Antibody Fv design against a bacterial helix-turn-helix transcriptional regulator

Target sequence: MARINAKALHEQAMRDDPEYRREYEALEEEYNLVEAMLDARQQAGLTQAQVAERMGVKQPVVAKMEGGKSNVSLDTLKRYAKATGTKIKVEFTRV

Starting Fv, numbered sequentially along each chain: VH: EVQLVESGGGLVQPKGSLKLSCATSGFTLSKSVMHWVRQAPGKDLEWVARIDNINFKSATYYAASVKDRITISRDDSQSMLYLEMNSLRSEDTAMYYCVRLGFSPSDTLLIFWGQGTTLTVSS VL: EIQMTQTTSSLSASLGDRVTISCRASQDVIKAVNWYQQQPDGAVKLLIYYSKSLGSGVPSRFSGSGSGTDYSLTITNLEQEDIATYFCQQYYSTVWTFGGGTKLEIK

A model of the two together, with the target as the first chain:
Amino acid sequence: MARINAKALHEQAMRDDPEYRREYEALEEEYNLVEAMLDARQQAGLTQAQVAERMGVKQPVVAKMEGGKSNVSLDTLKRYAKATGTKIKVEFTRV
Amino acid sequence: EVQLVESGGGLVQPKGSLKLSCATSGFTLSKSVMHWVRQAPGKDLEWVARIDNINFKSATYYAASVKDRITISRDDSQSMLYLEMNSLRSEDTAMYYCVRLGFSPSDTLLIFWGQGTTLTVSS
Amino acid sequence: EIQMTQTTSSLSASLGDRVTISCRASQDVIKAVNWYQQQPDGAVKLLIYYSKSLGSGVPSRFSGSGSGTDYSLTITNLEQEDIATYFCQQYYSTVWTFGGGTKLEIK
């Protein structure tokens, strides 16, 4: 059975769904941060619960950070980076 | 279905070179952390090398025992992972495994192992 | 690099027994320890990850525990299929290290 991956579904929506595209572009920076966080966690081989344990928080806190619906403070992001064995690098690019 | 198929093993003379391959399918290689792990006959599993996903600049890491003689690389367009080995020694004789670190949709850690390919360094 | 030590290289037990295999890390690895089963034919399977979490499709008679530097794998109700070599592994570091293995034999 052929499976459609999330990237293919996203690309299809960007092409075919103007409302999806507008919503995505309005939140692009937040979405990119969430993706980077997920990638950092999964590359370390850790579940949300395991990152939460290392951060000294409850697992729903990590789930909310990765869900993209809450603002993450710089301090919290640094703790997340430490828990996943990563460092934060931020670049500002000219518009 | 995730598949990892190693190839390119065989008999090689000391100080020789060999390039091992791992054909991958069922996942996006560029977004994956990949490892090589080896096991000499009758010995322990020994980690050899790691290559990070592209978001971590495909950074590479090596065991001290093989540093400077071994290069891990990948070709994302062909879904191939490689281990290039130079200046081979008898202690490099081992079964070599391609290993993928991944997650299930339910946030369960999955470690995928290939069947392995055997490298023998003759005397 | 982080050393993983399994002091017991082989273990003999009877069907239905309970066995515990120990593993010590040279530093705190914050529960980032996996346990693998290697069959006599060389096939490797993840049993336990993060010290105690059960791997996909692994029977509940396998369990793990530990924190800090001391970790263990427990197998209850031993079955013939459990003849294998068991390895611990830390993944706290980007450099993985494995224990020396414990070969389990059924008498």

All structures here are computed, and every reported effect rests on a prediction of the interface rather than a measurement.

1. Heavy-chain F56D + D107L. F56, in CDR-H2, packs against target D39, A40, Q43 and T86. D107, in CDR-H3, forms a salt bridge with target R41, lies against T47 and hydrogen-bonds to the Q48 backbone. The pair is a major setback for predicted binding. No reliable pose emerges. Leucine can make neither of aspartate's polar bonds, though either edit could be responsible.

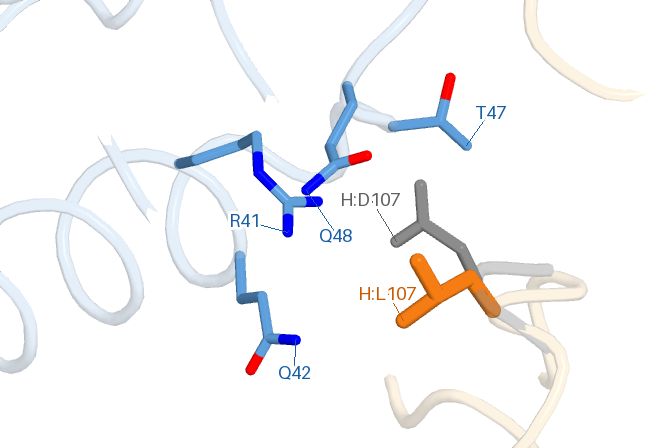
Heavy-chain D107L on the incumbent's pose near target R41, T47 and Q48, with the old side chain gray, the new one orange and target residues blue. Throughout, dashed lines are the polar contacts of just the one model drawn; the description keeps to bonds found in a majority of the models.

2. Heavy-chain D107L + light-chain S53E. D107 bonds to target R41 and Q48, while S53, in CDR-L2, only grazes Q50. Modeling suggests that the binder loses much of its affinity. Again the complex cannot be placed with confidence, and the shared edit casts suspicion on D107L.

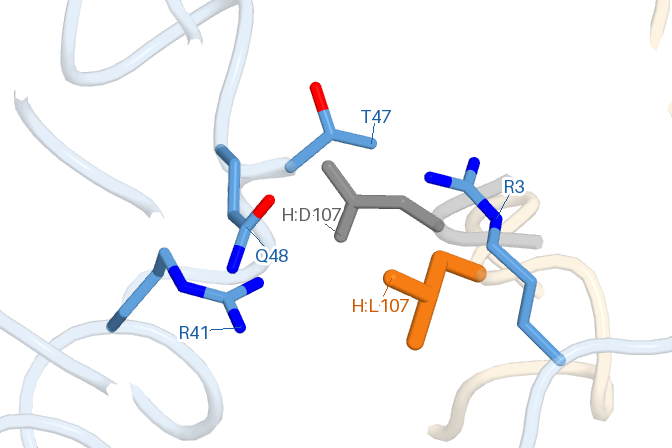
Heavy-chain D107L near target R41, T47 and Q48.

3. Light-chain Y92E + T94V. In CDR-L3, Y92 brushes target R54 and T94 has no lasting contact. Grafting these onto the incumbent improves its predicted grip, and both are carried forward. E92 forms a salt bridge with R54, a plausible source of the gain, while V94 stays free of the target. Heavy-chain K31 also pairs with target E35, and heavy-chain N53 engages Q43.

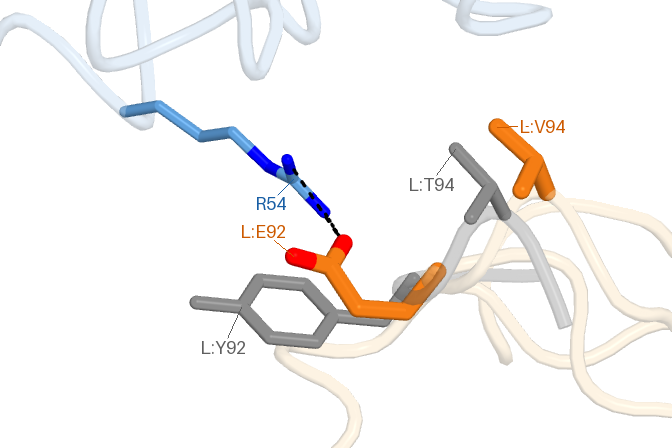
Light-chain Y92E + T94V with target R54.

4. Heavy-chain N55G + F103I. N55, in CDR-H2, hydrogen-bonds to target D39. F103, in CDR-H3, covers target Q42 and the G45, L46 and T47 loop. The edits improve predicted binding and join the incumbent. G55 scarcely reaches D39, and I103 keeps only the loop contacts. Heavy-chain R50 replaces N53 as a hydrogen-bond partner of target Q43, and D107 gains a bond to the target A49 backbone. The Fv may settle better this way, but neither edit can be credited alone.

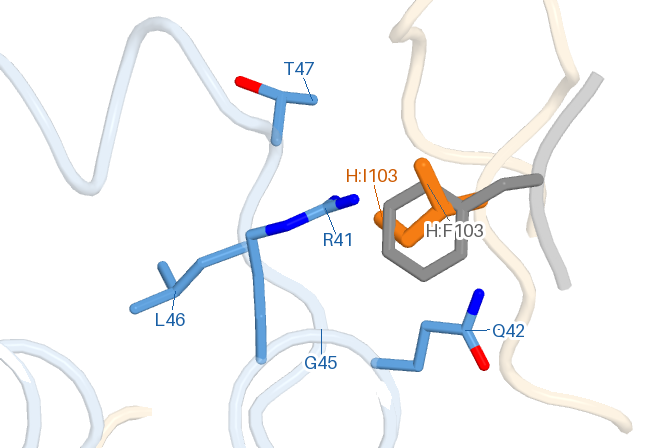
Heavy-chain F103I beside target Q42, G45, L46 and T47.

5. Heavy-chain I103L + L109F. Both CDR-H3 residues rest on target G45, and I103 also meets L46 and T47. Modeled affinity falls sharply. No dependable pose is found. Glycine lets neighbors come close to the backbone, so different branching or a bulkier ring may spoil a snug fit.

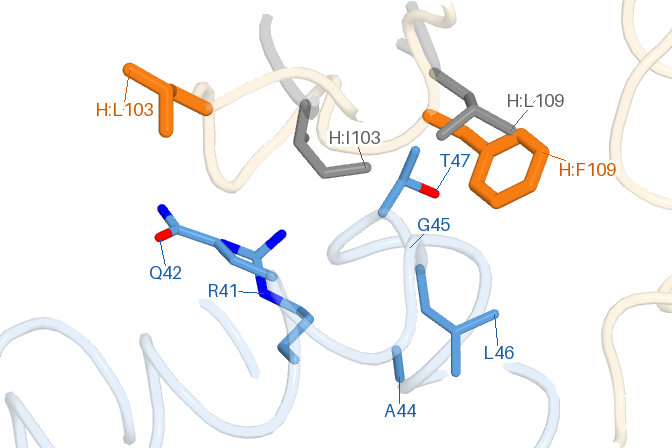
Heavy-chain I103L + L109F on the incumbent's pose, around target G45, L46 and T47.

6. Light-chain Y50S + E92Y. Y50, in CDR-L2, packs against target L46 and Q50 and hydrogen-bonds to E53 and R54. E92 pairs with R54. The predicted grip loosens greatly. S50 reaches only Q50, and Y92 lies against R54 with no charge to offer. Heavy-chain I103 loses target L46, and light-chain I30 loses its backbone bond to R54. Weaker anchoring on this target helix probably outweighs a new bond from light-chain Y91 to Q50.

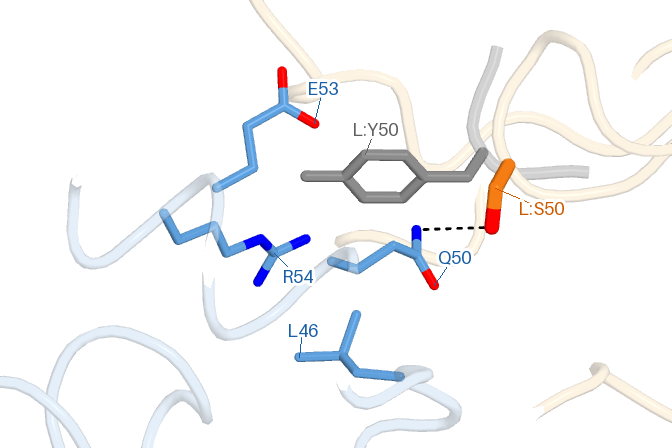
Light-chain Y50S with target L46, Q50, E53 and R54.

7. Heavy-chain K31N + light-chain Y50F. K31, in CDR-H1, forms salt bridges with target E35 and D39, and Y50 bonds to E53 and R54. The combination is a severe setback for computed binding. The pose is too uncertain to read. A charge and a hydroxyl disappear together, so their costs cannot be separated.

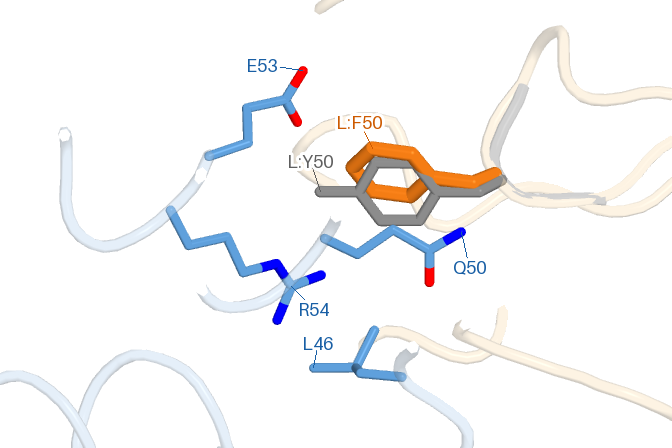
Light-chain Y50F on the incumbent's pose, near target L46, Q50, E53 and R54.

8. Heavy-chain F56L + light-chain Y50F. F56 lies on the patch around target A40, and Y50 both packs and hydrogen-bonds. Modeling suggests that the binder loses affinity. L56 retains only target Q43. F50 still packs against L46 and Q50 but cannot bond to E53 or R54, which hints that the hydroxyl matters as well as the ring.

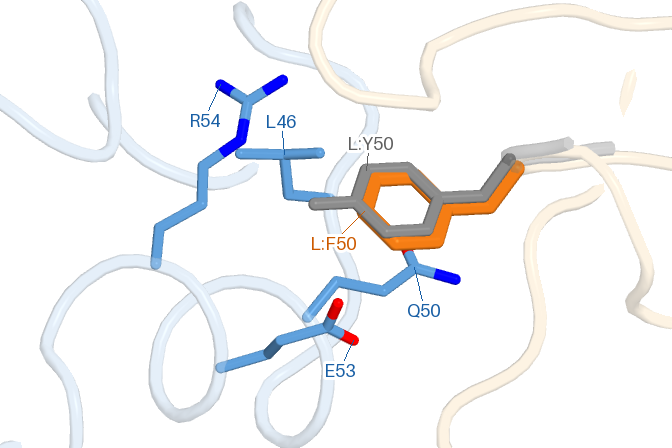
Light-chain Y50F beside target L46, Q50, E53 and R54.

9. Light-chain Y49Q + Y91L. Framework Y49 skims target Q50, and Y91, in CDR-L3, rests on G45. Grafting these in loosens the predicted grip considerably. Q49 gains a hydrogen bond to Q50, but L91 leaves G45 and just brushes A44. Heavy-chain D107 loses its bond to target A49. A flat ring probably covers the glycine better than leucine does.

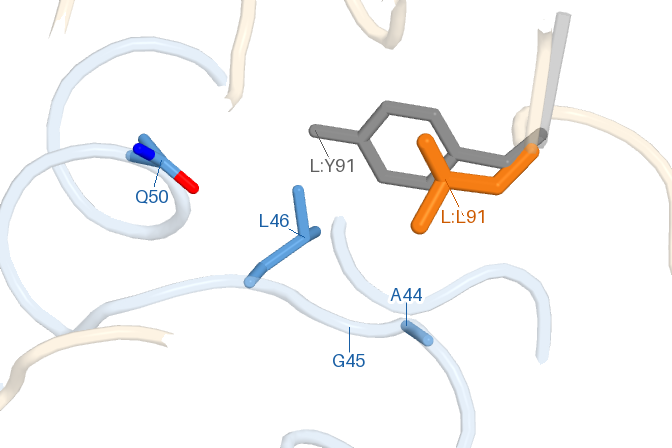
Light-chain Y91L near target A44, G45 and L46.

10. Heavy-chain F56L + I103T. F56 contacts target D39, A40, Q43 and T86, and I103 lies along the G45 loop. Together they are a large setback for predicted binding. The pose shifts, L56 holds only Q43, and T103 makes glancing contacts with R41, L46 and T47. Heavy-chain D107 loses its salt bridge to R41. Threonine may be too small and polar to seat CDR-H3.

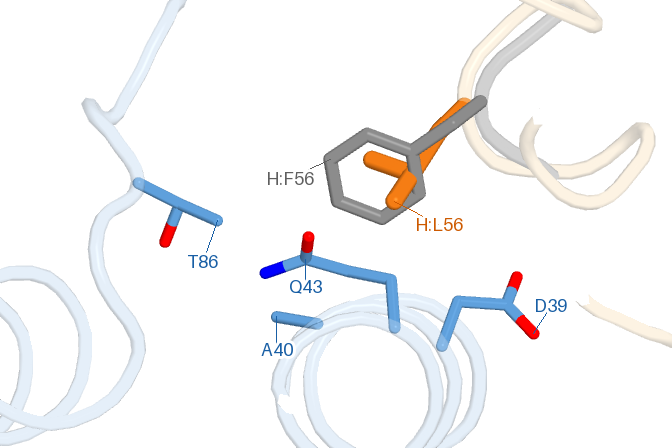
Heavy-chain F56L with target D39, A40, Q43 and T86.

11. Heavy-chain D107N + light-chain A32F. D107 pairs with target R41 and bonds to the Q48 and A49 backbone. A32, in CDR-L1, lightly touches R54. Modeled affinity drops steeply. No credible pose results. Asparagine keeps aspartate's shape without its charge, and phenylalanine may crowd the R54 site.

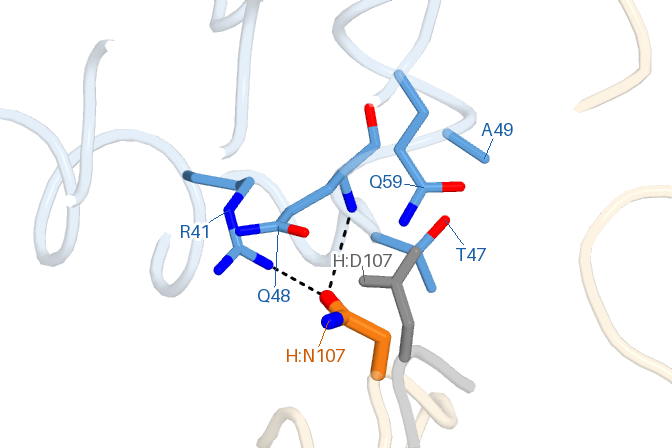
Heavy-chain D107N near target R41, T47, Q48 and A49.

12. Heavy-chain D52S + light-chain I30D. D52, in CDR-H2, has no stable contact in the incumbent. I30, in CDR-L1, packs against target R54 and bonds to it through the backbone. The predicted grip is about unchanged, and the incumbent stays. S52 remains free. D30 keeps both contacts and adds a salt bridge to R54, while light-chain Y50 loses its bond to target E53. With light-chain E92 already there, a second acid may add little.

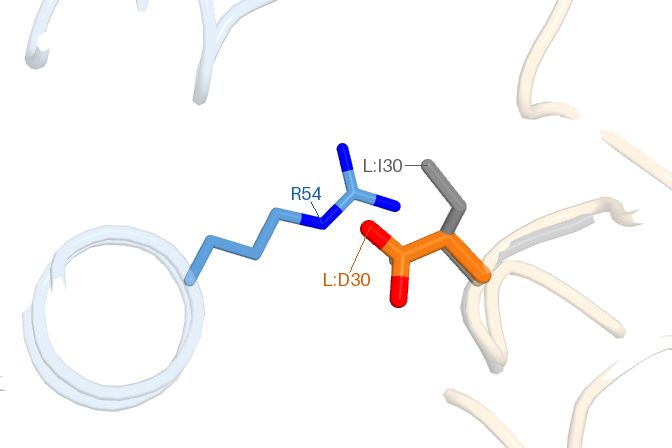
Light-chain I30D with target R54.

13. Heavy-chain F56P + I103F. F56 covers the target A40 patch, and I103 the G45 loop. The change is roughly neutral for predicted binding and is not kept. P56 leaves the target, while F103 regains Q42. Heavy-chain K31 trades its salt bridges for a backbone bond to Q42, D52 meets target Q43, N53 bonds to D39, and R50 loses a bond to Q43. This rearrangement may compensate for the missing ring at 56.

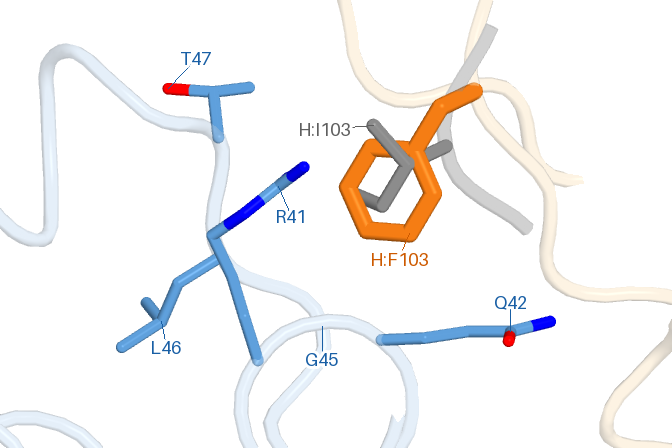
Heavy-chain I103F beside target Q42, G45, L46 and T47.

14. Light-chain Y50Q + Y91I. Y50 spans target L46, Q50, E53 and R54, and Y91 sits on G45. Modeling suggests a large loss of affinity. The Fv finds no convincing placement, consistent with earlier signs that these sites prefer tyrosine.

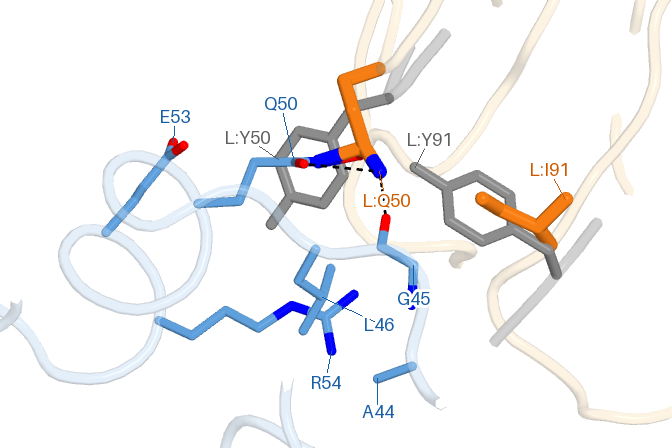
Light-chain Y50Q + Y91I around target G45, L46, Q50, E53 and R54.

15. Heavy-chain L101N + D107N. L101, in CDR-H3, packs against target G45, and D107 bonds to R41, Q48 and A49. The computed grip becomes far looser. No pose can be trusted. The charge at 107 is again a likely factor, though a polar amide against G45 could also hurt.

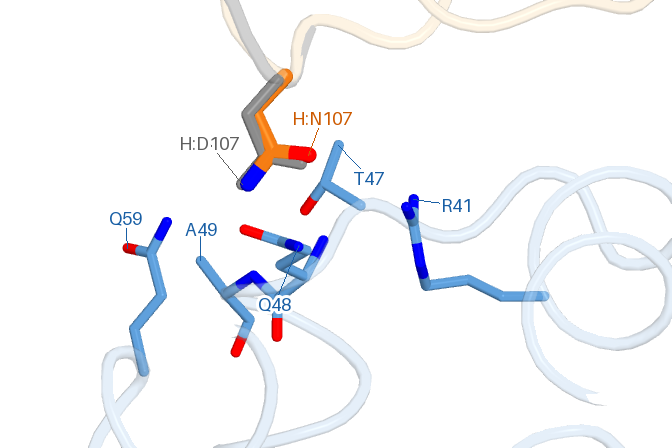
Heavy-chain D107N on the incumbent's pose, near target R41, Q48 and A49.

16. Heavy-chain R50F + N53K. In CDR-H2, R50 hydrogen-bonds to target Q43, including its backbone, and N53 grazes D39 and Q43. The pair is a major setback for predicted binding. There is no reliable pose to inspect. Phenylalanine cannot supply arginine's hydrogen bonds, but the lysine may share the blame.

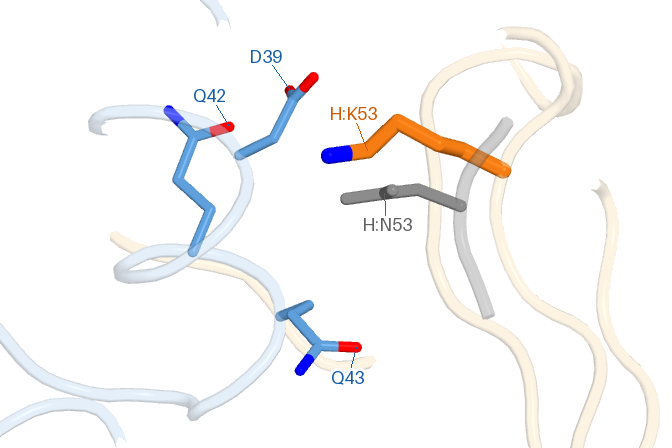
Heavy-chain N53K on the incumbent's pose, near target D39, Q42 and Q43.

17. Heavy-chain F56E + L110E. F56 packs against target D39, A40, Q43 and T86, while L110, in CDR-H3, has no lasting contact. Modeling suggests that the binder gains affinity, and this variant becomes the incumbent. Neither glutamate holds the target. Heavy-chain K31, R50, D52 and N53 rearrange as in round 13, so direct contacts do not explain the gain.

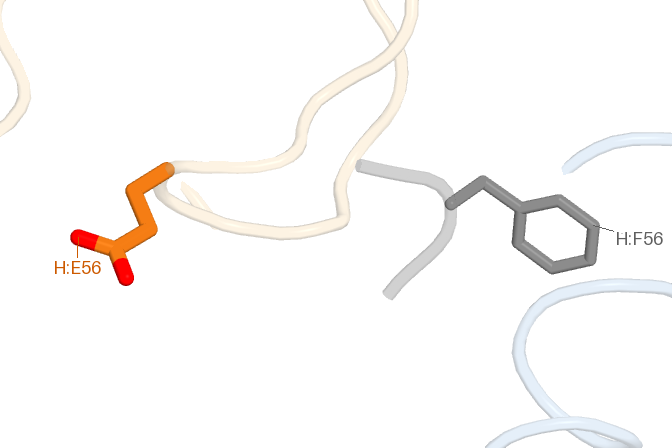
Heavy-chain F56E with the preceding binder laid onto the variant's pose, and no target residue near enough to draw.

The best design is that of round 17, carrying heavy-chain N55G + F56E + F103I + L110E and light-chain Y92E + T94V. It is predicted to bind far better than the starting Fv, with moderate confidence in the modeled interface.

Final sequence: VH: EVQLVESGGGLVQPKGSLKLSCATSGFTLSKSVMHWVRQAPGKDLEWVARIDNIGEKSATYYAASVKDRITISRDDSQSMLYLEMNSLRSEDTAMYYCVRLGISPSDTLEIFWGQGTTLTVSS VL: EIQMTQTTSSLSASLGDRVTISCRASQDVIKAVNWYQQQPDGAVKLLIYYSKSLGSGVPSRFSGSGSGTDYSLTITNLEQEDIATYFCQQYESVVWTFGGGTKLEIK

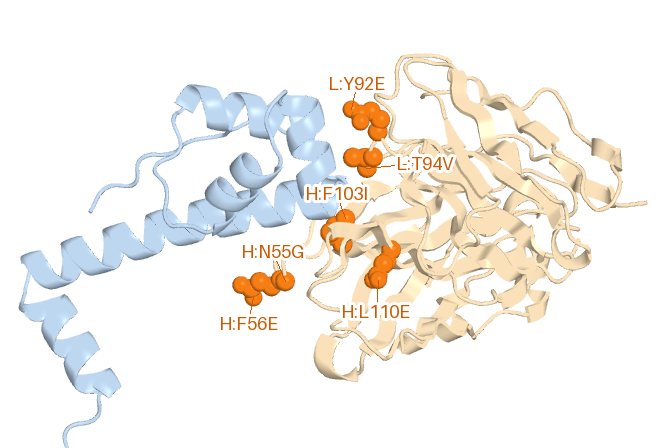
The final complex, with the target pale blue, the binder pale orange and side chains that differ from the start as orange spheres.

The predictions favor close, nonpolar cover over the target loop at G45 and L46, supplied by heavy-chain L101, I103 and L109 and light-chain Y91. Isoleucine and phenylalanine both appear workable at heavy-chain 103. Beside that loop, they favor aspartate at heavy-chain 107, pairing with target R41 and bonding to the Q48 and A49 backbone.

Along the target helix bearing Q50, E53 and R54, the preferred partners are light-chain Y50 with its hydroxyl, K31 opposite E53, and E92 opposite R54. A second acid at R54 brings no evident benefit. Target D39, Q42 and Q43 suit hydrogen-bonding partners such as heavy-chain N53, the K31 backbone and R50, while aromatic packing from heavy-chain 56 appears dispensable.

The predictions argue against removing the charge at heavy-chain 107, replacing light-chain Y50 or Y91, or putting polar side chains against the G45 loop. Every edit was tested in a pair, so these preferences for single positions remain inferences.